# Mutating a nanobody against a sulfite reductase subunit

The target is sulfite reductase, dissimilatory-type subunit gamma, from Candidatus Aminicenantes bacterium ADurb.Bin147.

Target sequence: MPLKTYGNTTVDVDAEGYLTDFSQWTRTVAEAIAAEEGFAALGPAHWKVIEFMQKEYKENGQVPSIRRLNKSGVASTKELYELFPGGPAKKAARIAGLKKPEGCV

Starting nanobody, numbered sequentially: QVQLVESGGGLVQPGRSLRLSCAASGYTLGDHMTAWYRQAPGKQRELVASISLFDITDYADSVKGRFTISRDNGKNTVYLQMNSLKPEDTAVYYCNVFAEDYWGQGTQVTVSS

Co-folded model of the target and the binder:
């Protein structure tokens, strides 16, 4: 299991860079992952998606798909691609400290 | 209809403590990340502390070990316990809900001998 160091924090990630355990997640780790993905900063719209995904995972044990996120009203599909270019469900899940989403988009 | 009200600020001597409160109405704080920011005159607003919907906390390096953010969901209130206050902590303190970009009016904290 590869280790990643973000500032003074070392976390355990899988081969694709997802945290192996949610207990490792902090706001600082999330911002470091976002920077690694090439994002300048996480704004309110990013955090809205991240919070929704974490809440859904805690309640249902499932990582929300793009379809679920769009249907919920948290962000449209277009907004999701603008916020998290190049794989919004995967990148948002990774930043949120969750498992890789089913269906891999 | 959504209202965030900060309170608990005041004038205190260095080394003393204050506890700030952020009470919400029309909005459930426990479902969202809430943060305390501060803004000193002539400076940009800076993040002081945050608490997630899972009670995961983060702090600015300048306040770590001195300030503690906490939440009481029964009172729909987020707190900032500020210990060992320094003149550099003088600022207007604001609470904010990150995902909604909603701000309270702020409460003044002045640390002066």
């Amino acid at each position: 299991m590869p280790l990643k160091t973000y500032g003074n924090t070392t976390v355990d990630v899988d081969a694709e860079g997802y945290l192996t355990d949610f207990s490792q997640w902090t706001r600082t780790v999330a911002e470091a992952i976002a920077a690694e993905e090439g994002f300048a900063a996480l704004g309110p719209a990013h955090w809205k998606v991240i919070e929704f995904m974490q809440k859904e995972y805690k309640e249902n044990g499932q990582v929300p798909s793009i379809r679920r996120l769009n249907k919920s009203g948290v962000a449209s599909t277009k907004e999701l691609y603008e916020l998290f270019p190049g794989g919004p469900a995967k990148k948002a899940a990774r930043i949120a400290g969750l498992k890789k989403p089913e269906g891999c988009v | 209809q959504v209202q965030l009200v900060e309170s608990g600020g005041g004038l205190v001597q260095p080394g003393r403590s204050l506890r700030l409160s952020c009470a919400a109405s029309g909005y459930t704080l426990g479902d969202h990340m809430t943060a305390w920011y501060r803004q000193a005159p002539g400076k940009q607003r800076e993040l002081v502390a945050s608490i997630s919907l899972f009670d995961i906390t983060d702090y600015a390096d300048s306040v770590k070990g001195r300030f503690t953010i906490s939440r009481d969901n029964g009172k729909n209130t987020v707190y900032l316990q500020m210990n060992s206050l320094k003149p550099e902590d003088t600022a207007v303190y604001y609470c904010n809900v990150f995902a909604e970009d909603y701000w309270g009016q702020g409460t003044q904290v002045t640390v002066s001998s």

All structures and outcomes here are computed predictions, untested by experiment.

## Trial 1

Problem: The binder changes S to T at position 52, which grazes target W25, and A to T at position 99, which rests on target K48. Does binding tighten or loosen?

Solution: Seemingly neither, as modelled, so the starting design remains the current lead. The larger threonines add contact, T52 with target W25 and T99 with target W47 and E51, without evident benefit.

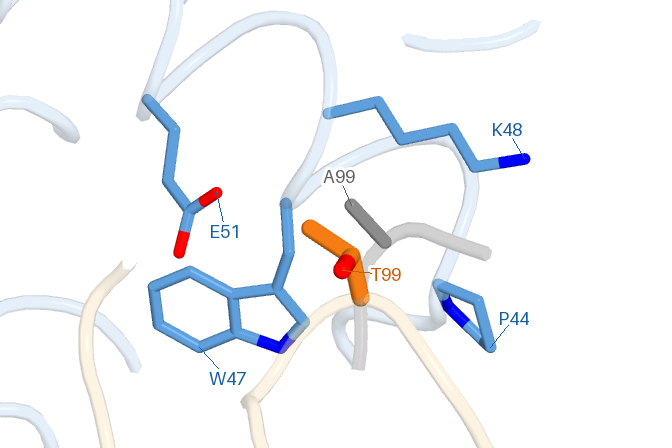
A to T at position 99, old side chain gray and new orange, with target P44, W47, K48 and E51 in blue. Only one of the repeated predictions is pictured each time, with dashes for its possible hydrogen bonds; the text counts only contacts that most of the models share.

## Trial 2

Problem: Both threonine mutations return, joined by M to G at position 33, where the CDR1 methionine lies against target W25 and R27. Would I regret ordering this?

Solution: No, predicted binding improves, and this becomes the current lead. G33 keeps its backbone hydrogen bond to target E51. Only glycine separates this variant from trial 1, suggesting that methionine crowds the site.

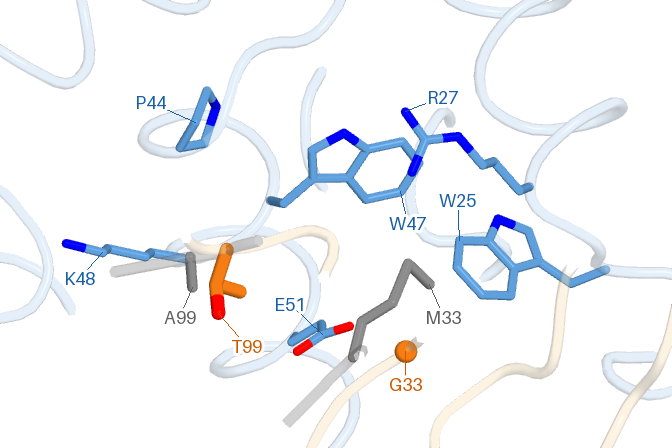
A to T at position 99 and M to G at position 33, with target W25, R27, W47, K48 and E51.

## Trial 3

Problem: The binder backbone at positions 31 and 33 hydrogen-bonds to target K55 and E51, respectively. Does binding rise after D to Q at position 31 and G to Y at position 33?

Solution: No, it is predicted to fall sharply. Both bonds survive and Y33 reaches target W25, W47, E51 and Q54, but several CDR2 contacts disappear. The bulky ring may push that loop away.

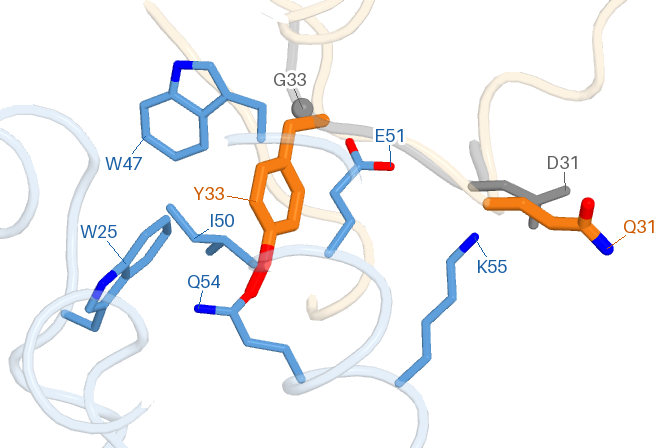
G to Y at position 33 and D to Q at position 31, with target W25, W47, E51, Q54 and K55.

## Trial 4

Problem: Next come T to N at position 52, against target W25, and T to I at position 99, against target W47 and K48. Which word describes the binding consequence?

Solution: Improvement, by prediction, and both mutations carry forward. Each residue keeps its partners, while binder D58 gains hydrogen bonds to target T26 and the T28 backbone. CDR2 may sit better, though neither mutation can claim sole credit.

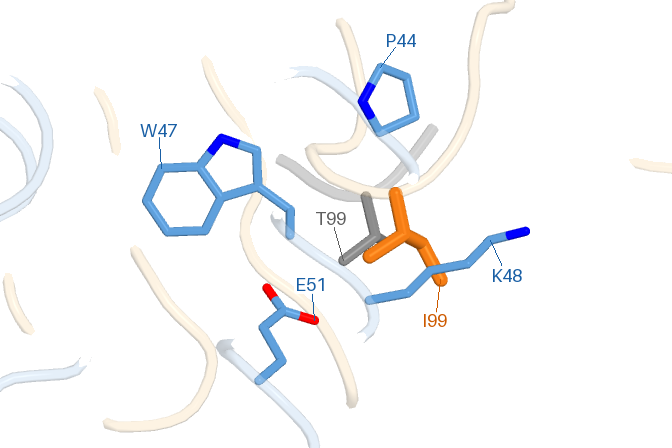
T to I at position 99, with target P44, W47, K48 and E51.

## Trial 5

Problem: Binder I56 touches target F22, W25 and T26, and binder F98 touches target R27 and W47. I to V at position 56 with F to Y at position 98: keep or toss?

Solution: Toss; predicted binding worsens. Y98 retains its partners, but the shorter V56 loses target F22. Lost hydrophobic contact or the added hydroxyl could be responsible.

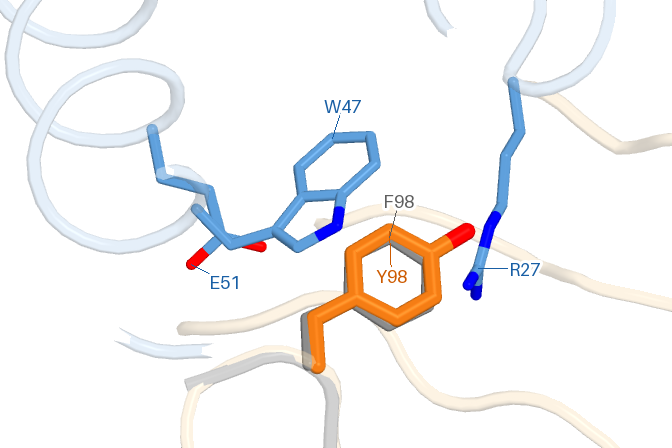
F to Y at position 98, with target R27, W47 and E51.

## Trial 6

Problem: This trial combines L to G at position 53, D to S at position 58 and E to P at position 100. The old residues respectively touch target E51, hydrogen-bond along T26 to T28, and graze P44. Tighter or looser?

Solution: Much looser, by the look of the prediction. No reliable binding arrangement emerges, so disruption of the aspartate's hydrogen bonds is only a possible cause.

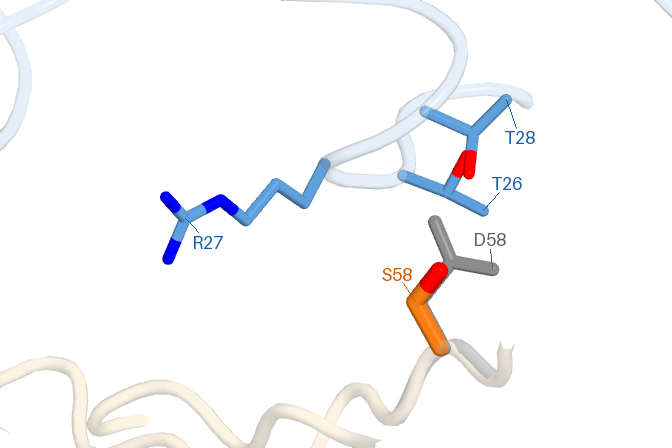
D to S at position 58, superimposed on the current lead's pose, with target T26, R27 and T28.

## Trial 7

Problem: In CDR3, I99 meets target W47 and K48, while E100 skims target P44. Would I regret ordering I to L at position 99 with E to G at position 100?

Solution: Probably; expected binding gets far worse. The binder cannot be placed confidently, leaving no contacts to explain why. Glycine might make the loop too flexible, or leucine's branching might fit poorly.

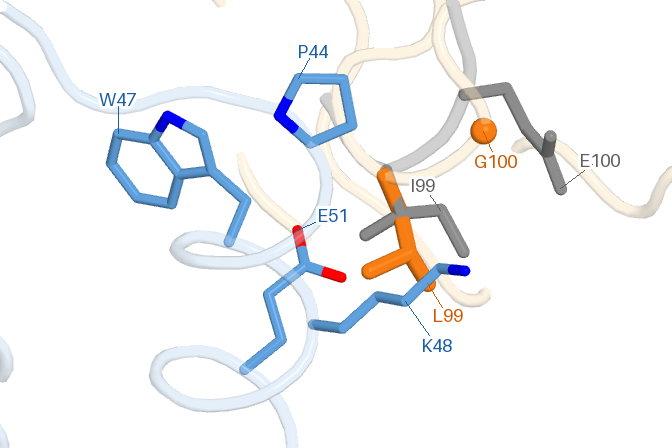
I to L at position 99 and E to G at position 100, overlaid on the current lead's pose, with target P44, W47 and K48.

## Trial 8

Problem: Binder D58 bonds to target T26 through T28, binder F98 rests on target R27 and W47, and binder E100 grazes target P44. Does binding rise after D to Q at position 58, F to W at position 98 and E to M at position 100?

Solution: No, computed binding falls steeply. W98 adds target W25 and M100 stays peripheral, but Q58 hydrogen-bonds only to target T28. Framework Y37 and L47 also lose target R27. The longer glutamine or larger ring plausibly unsettles this patch.

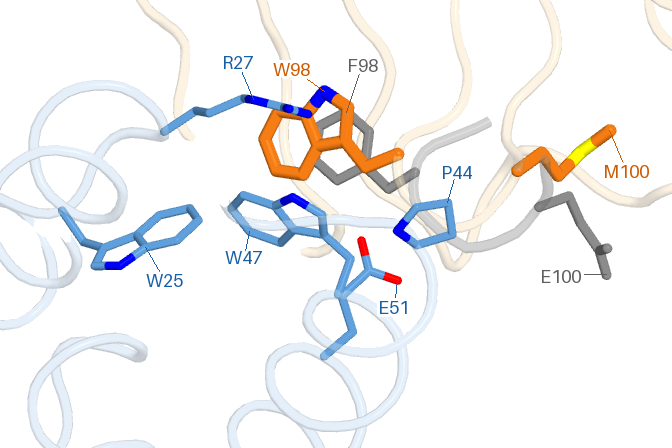
F to W at position 98 and E to M at position 100, with target W25, R27, P44 and W47.

## Trial 9

Problem: The mutations are N to D at position 52, beside target W25, and F to Y at position 54, against target F22, Q54 and K58. What happens to binding?

Solution: Decline, predicted to be large. D52 still meets target W25. Y54 hydrogen-bonds to the target backbone at Q54 and K55 but leaves F22. Losing aromatic contact, or placing a charge against tryptophan, may outweigh the new bonds.

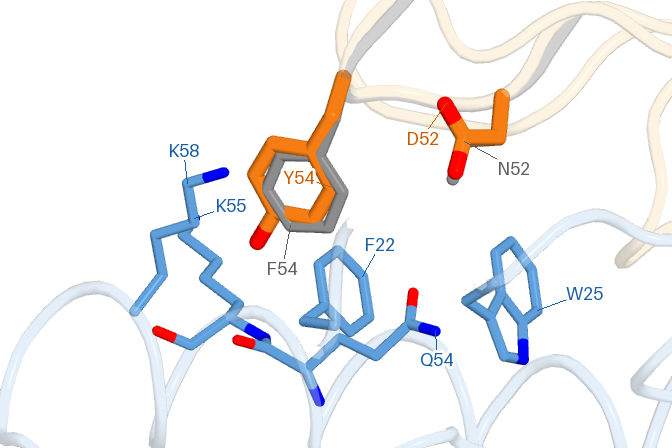
F to Y at position 54 and N to D at position 52, with target F22, W25, Q54, K55 and K58.

## Trial 10

Problem: Binder H32 and the G33 backbone both hydrogen-bond to target E51. H to N at position 32 with G to K at position 33: keep or toss?

Solution: Toss; modelled binding worsens greatly, with no trustworthy pose. Lysine could complement glutamate's charge, but there may be no room for it.

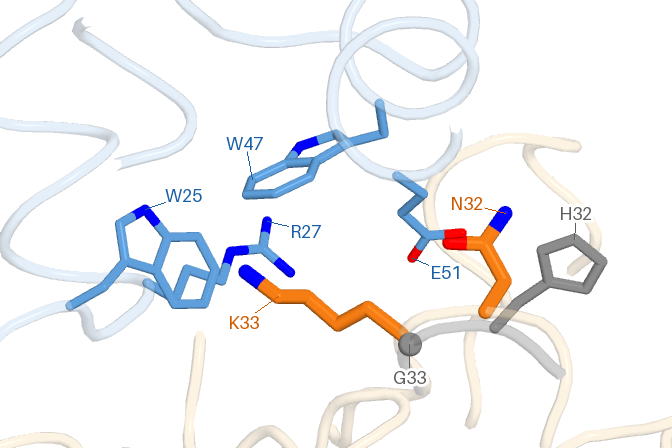
H to N at position 32 and G to K at position 33, overlaid on the current lead's pose, with target W25, R27, W47 and E51.

## Trial 11

Problem: Binder S50 brushes target R27, and binder D58 bonds along target T26 to T28. Do S to A at position 50 and D to H at position 58 tighten or loosen binding?

Solution: They are predicted to loosen it greatly. The binder's placement is uncertain, but histidine probably cannot reproduce the carboxylate's hydrogen bonds.

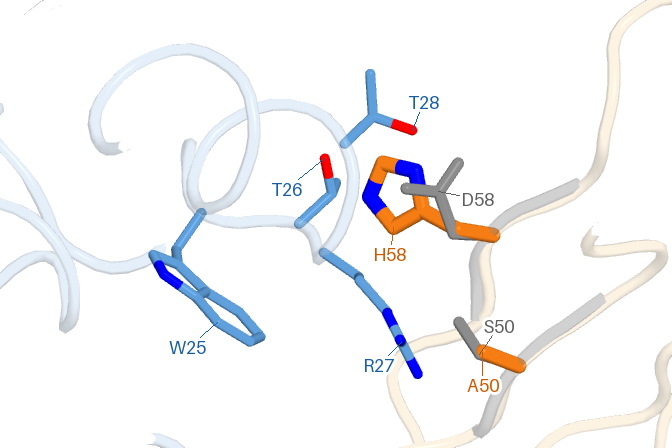
D to H at position 58 and S to A at position 50, superimposed on the current lead's pose, with target W25 through T28.

## Trial 12

Problem: Binder L53 leans on target E51, and binder I99 on target W47 and K48. Would I regret ordering L to M at position 53 with I to T at position 99?

Solution: No, computed binding improves, making this the current lead. Both positions keep their partners, and binder N52 eases away from target W25. These contacts do not explain the gain.

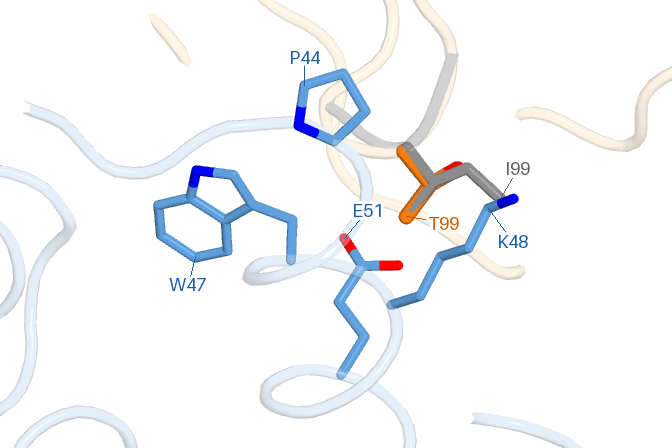
I to T at position 99, with target P44, W47, K48 and E51.

## Trial 13

Problem: The binder's G33 backbone bonds to target E51, and its F98 touches target R27 and W47. Does binding rise after G to T at position 33 and F to L at position 98?

Solution: No, predicted binding drops heavily, although T33 adds a hydrogen bond to target E51 and L98 keeps both neighbors. Threonine may crowd the site, and leucine lacks a flat ring to lay against arginine and tryptophan.

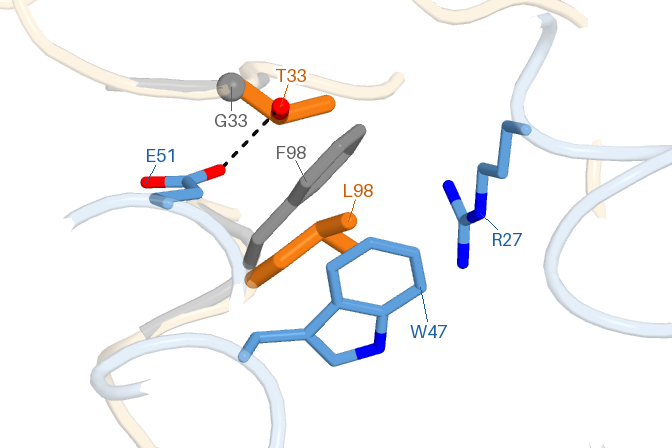
F to L at position 98 and G to T at position 33, with target R27, W47 and E51.

## Trial 14

Problem: Take F to L at position 54, F to R at position 98 and T to A at position 99. The first site contacts target F22, Q54 and K58, while the others span target R27, W47 and K48. What is the verdict on binding?

Solution: Decline, and a steep one as modelled. A99 keeps its partners, L54 loses target Q54, and R98 brings positive charge beside target R27. Repulsion likely contributes.

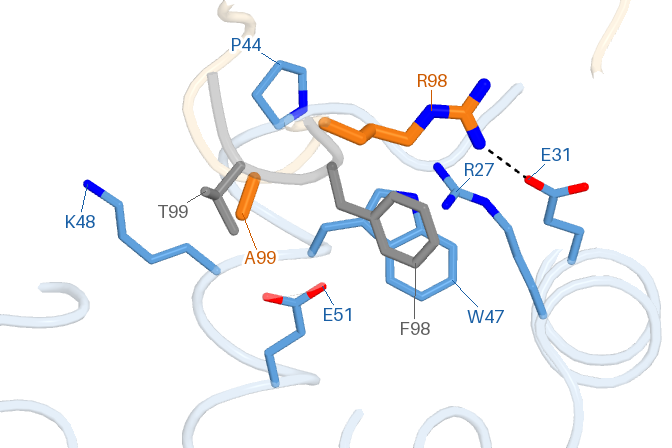
F to R at position 98 and T to A at position 99, with target R27, W47 and K48.

## Trial 15

Problem: Binder D31 only skims target E51, as binder N52 does target W25 and Q54. D to H at position 31 with N to V at position 52: keep or toss?

Solution: Toss; expected binding worsens. V52 settles against target W25 and binder E100 gains a salt bridge to target K48, so the contacts leave the decline unexplained.

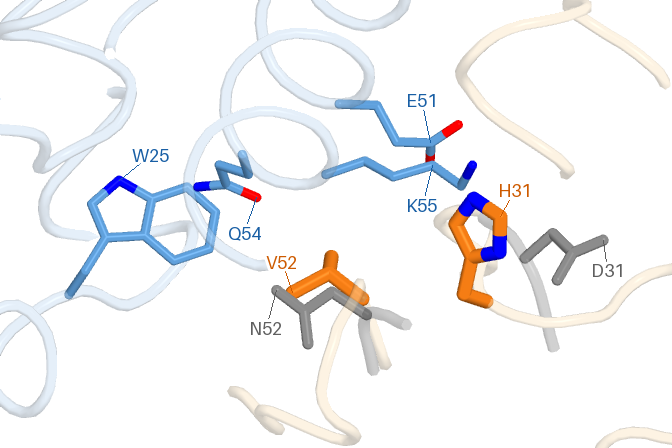
N to V at position 52 and D to H at position 31, with target W25, E51, Q54 and K55.

## Trial 16

Problem: Binder F54 meets target F22, Q54 and K58, and binder F98 meets target R27 and W47. With F to H at position 54 and F to Y at position 98, is binding tightened or loosened?

Solution: Greatly loosened, the prediction suggests. Y98 holds its contacts, but H54 retains only target K58. A smaller, more polar ring probably suits the patch around target F22 poorly, though tyrosine may share the blame.

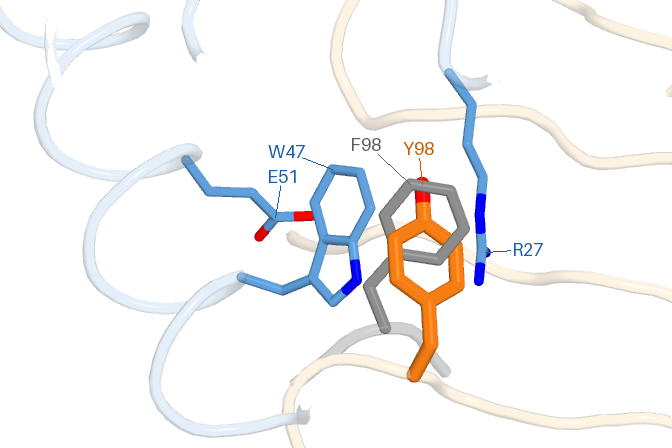
F to Y at position 98, with target R27, W47 and E51.

## What the predictions favor

The best design comes from trial 12 and is predicted to bind far better than the start. It carries M to G at position 33, S to N at position 52, L to M at position 53 and A to T at position 99.

Final sequence: QVQLVESGGGLVQPGRSLRLSCAASGYTLGDHGTAWYRQAPGKQRELVASINMFDITDYADSVKGRFTISRDNGKNTVYLQMNSLKPEDTAVYYCNVFTEDYWGQGTQVTVSS

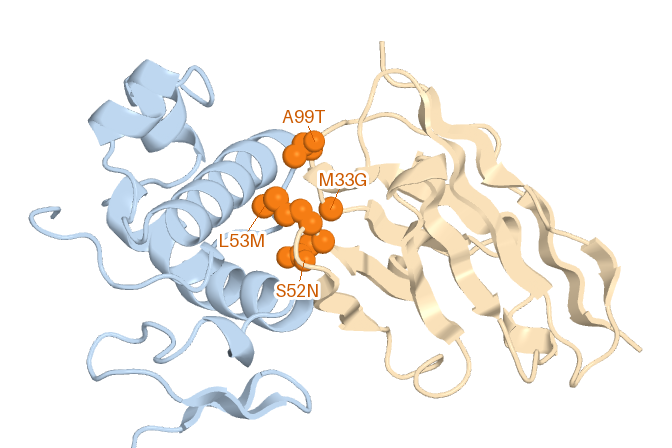
The final complex, target pale blue and binder pale orange, with side chains that differ from the start as orange spheres.

The predictions favor glycine at binder position 33, whose backbone joins H32 in bonding to target E51. They favor hydrophobic F54 and I56 against target F22, aspartate at 58 to bond along target T26 to T28, and phenylalanine at 98 against target R27 and W47. Framework Y37 and L47 also hold target R27. Binder N52, M53 and T99 belong to the best combination, but their separate contributions are unknown.

Judging mostly from combined mutations, the predictions disfavor bulk at 33, polar rings at 54, replacing D58, and positive charge at 98. Extra contacts alone are no sign of better predicted binding.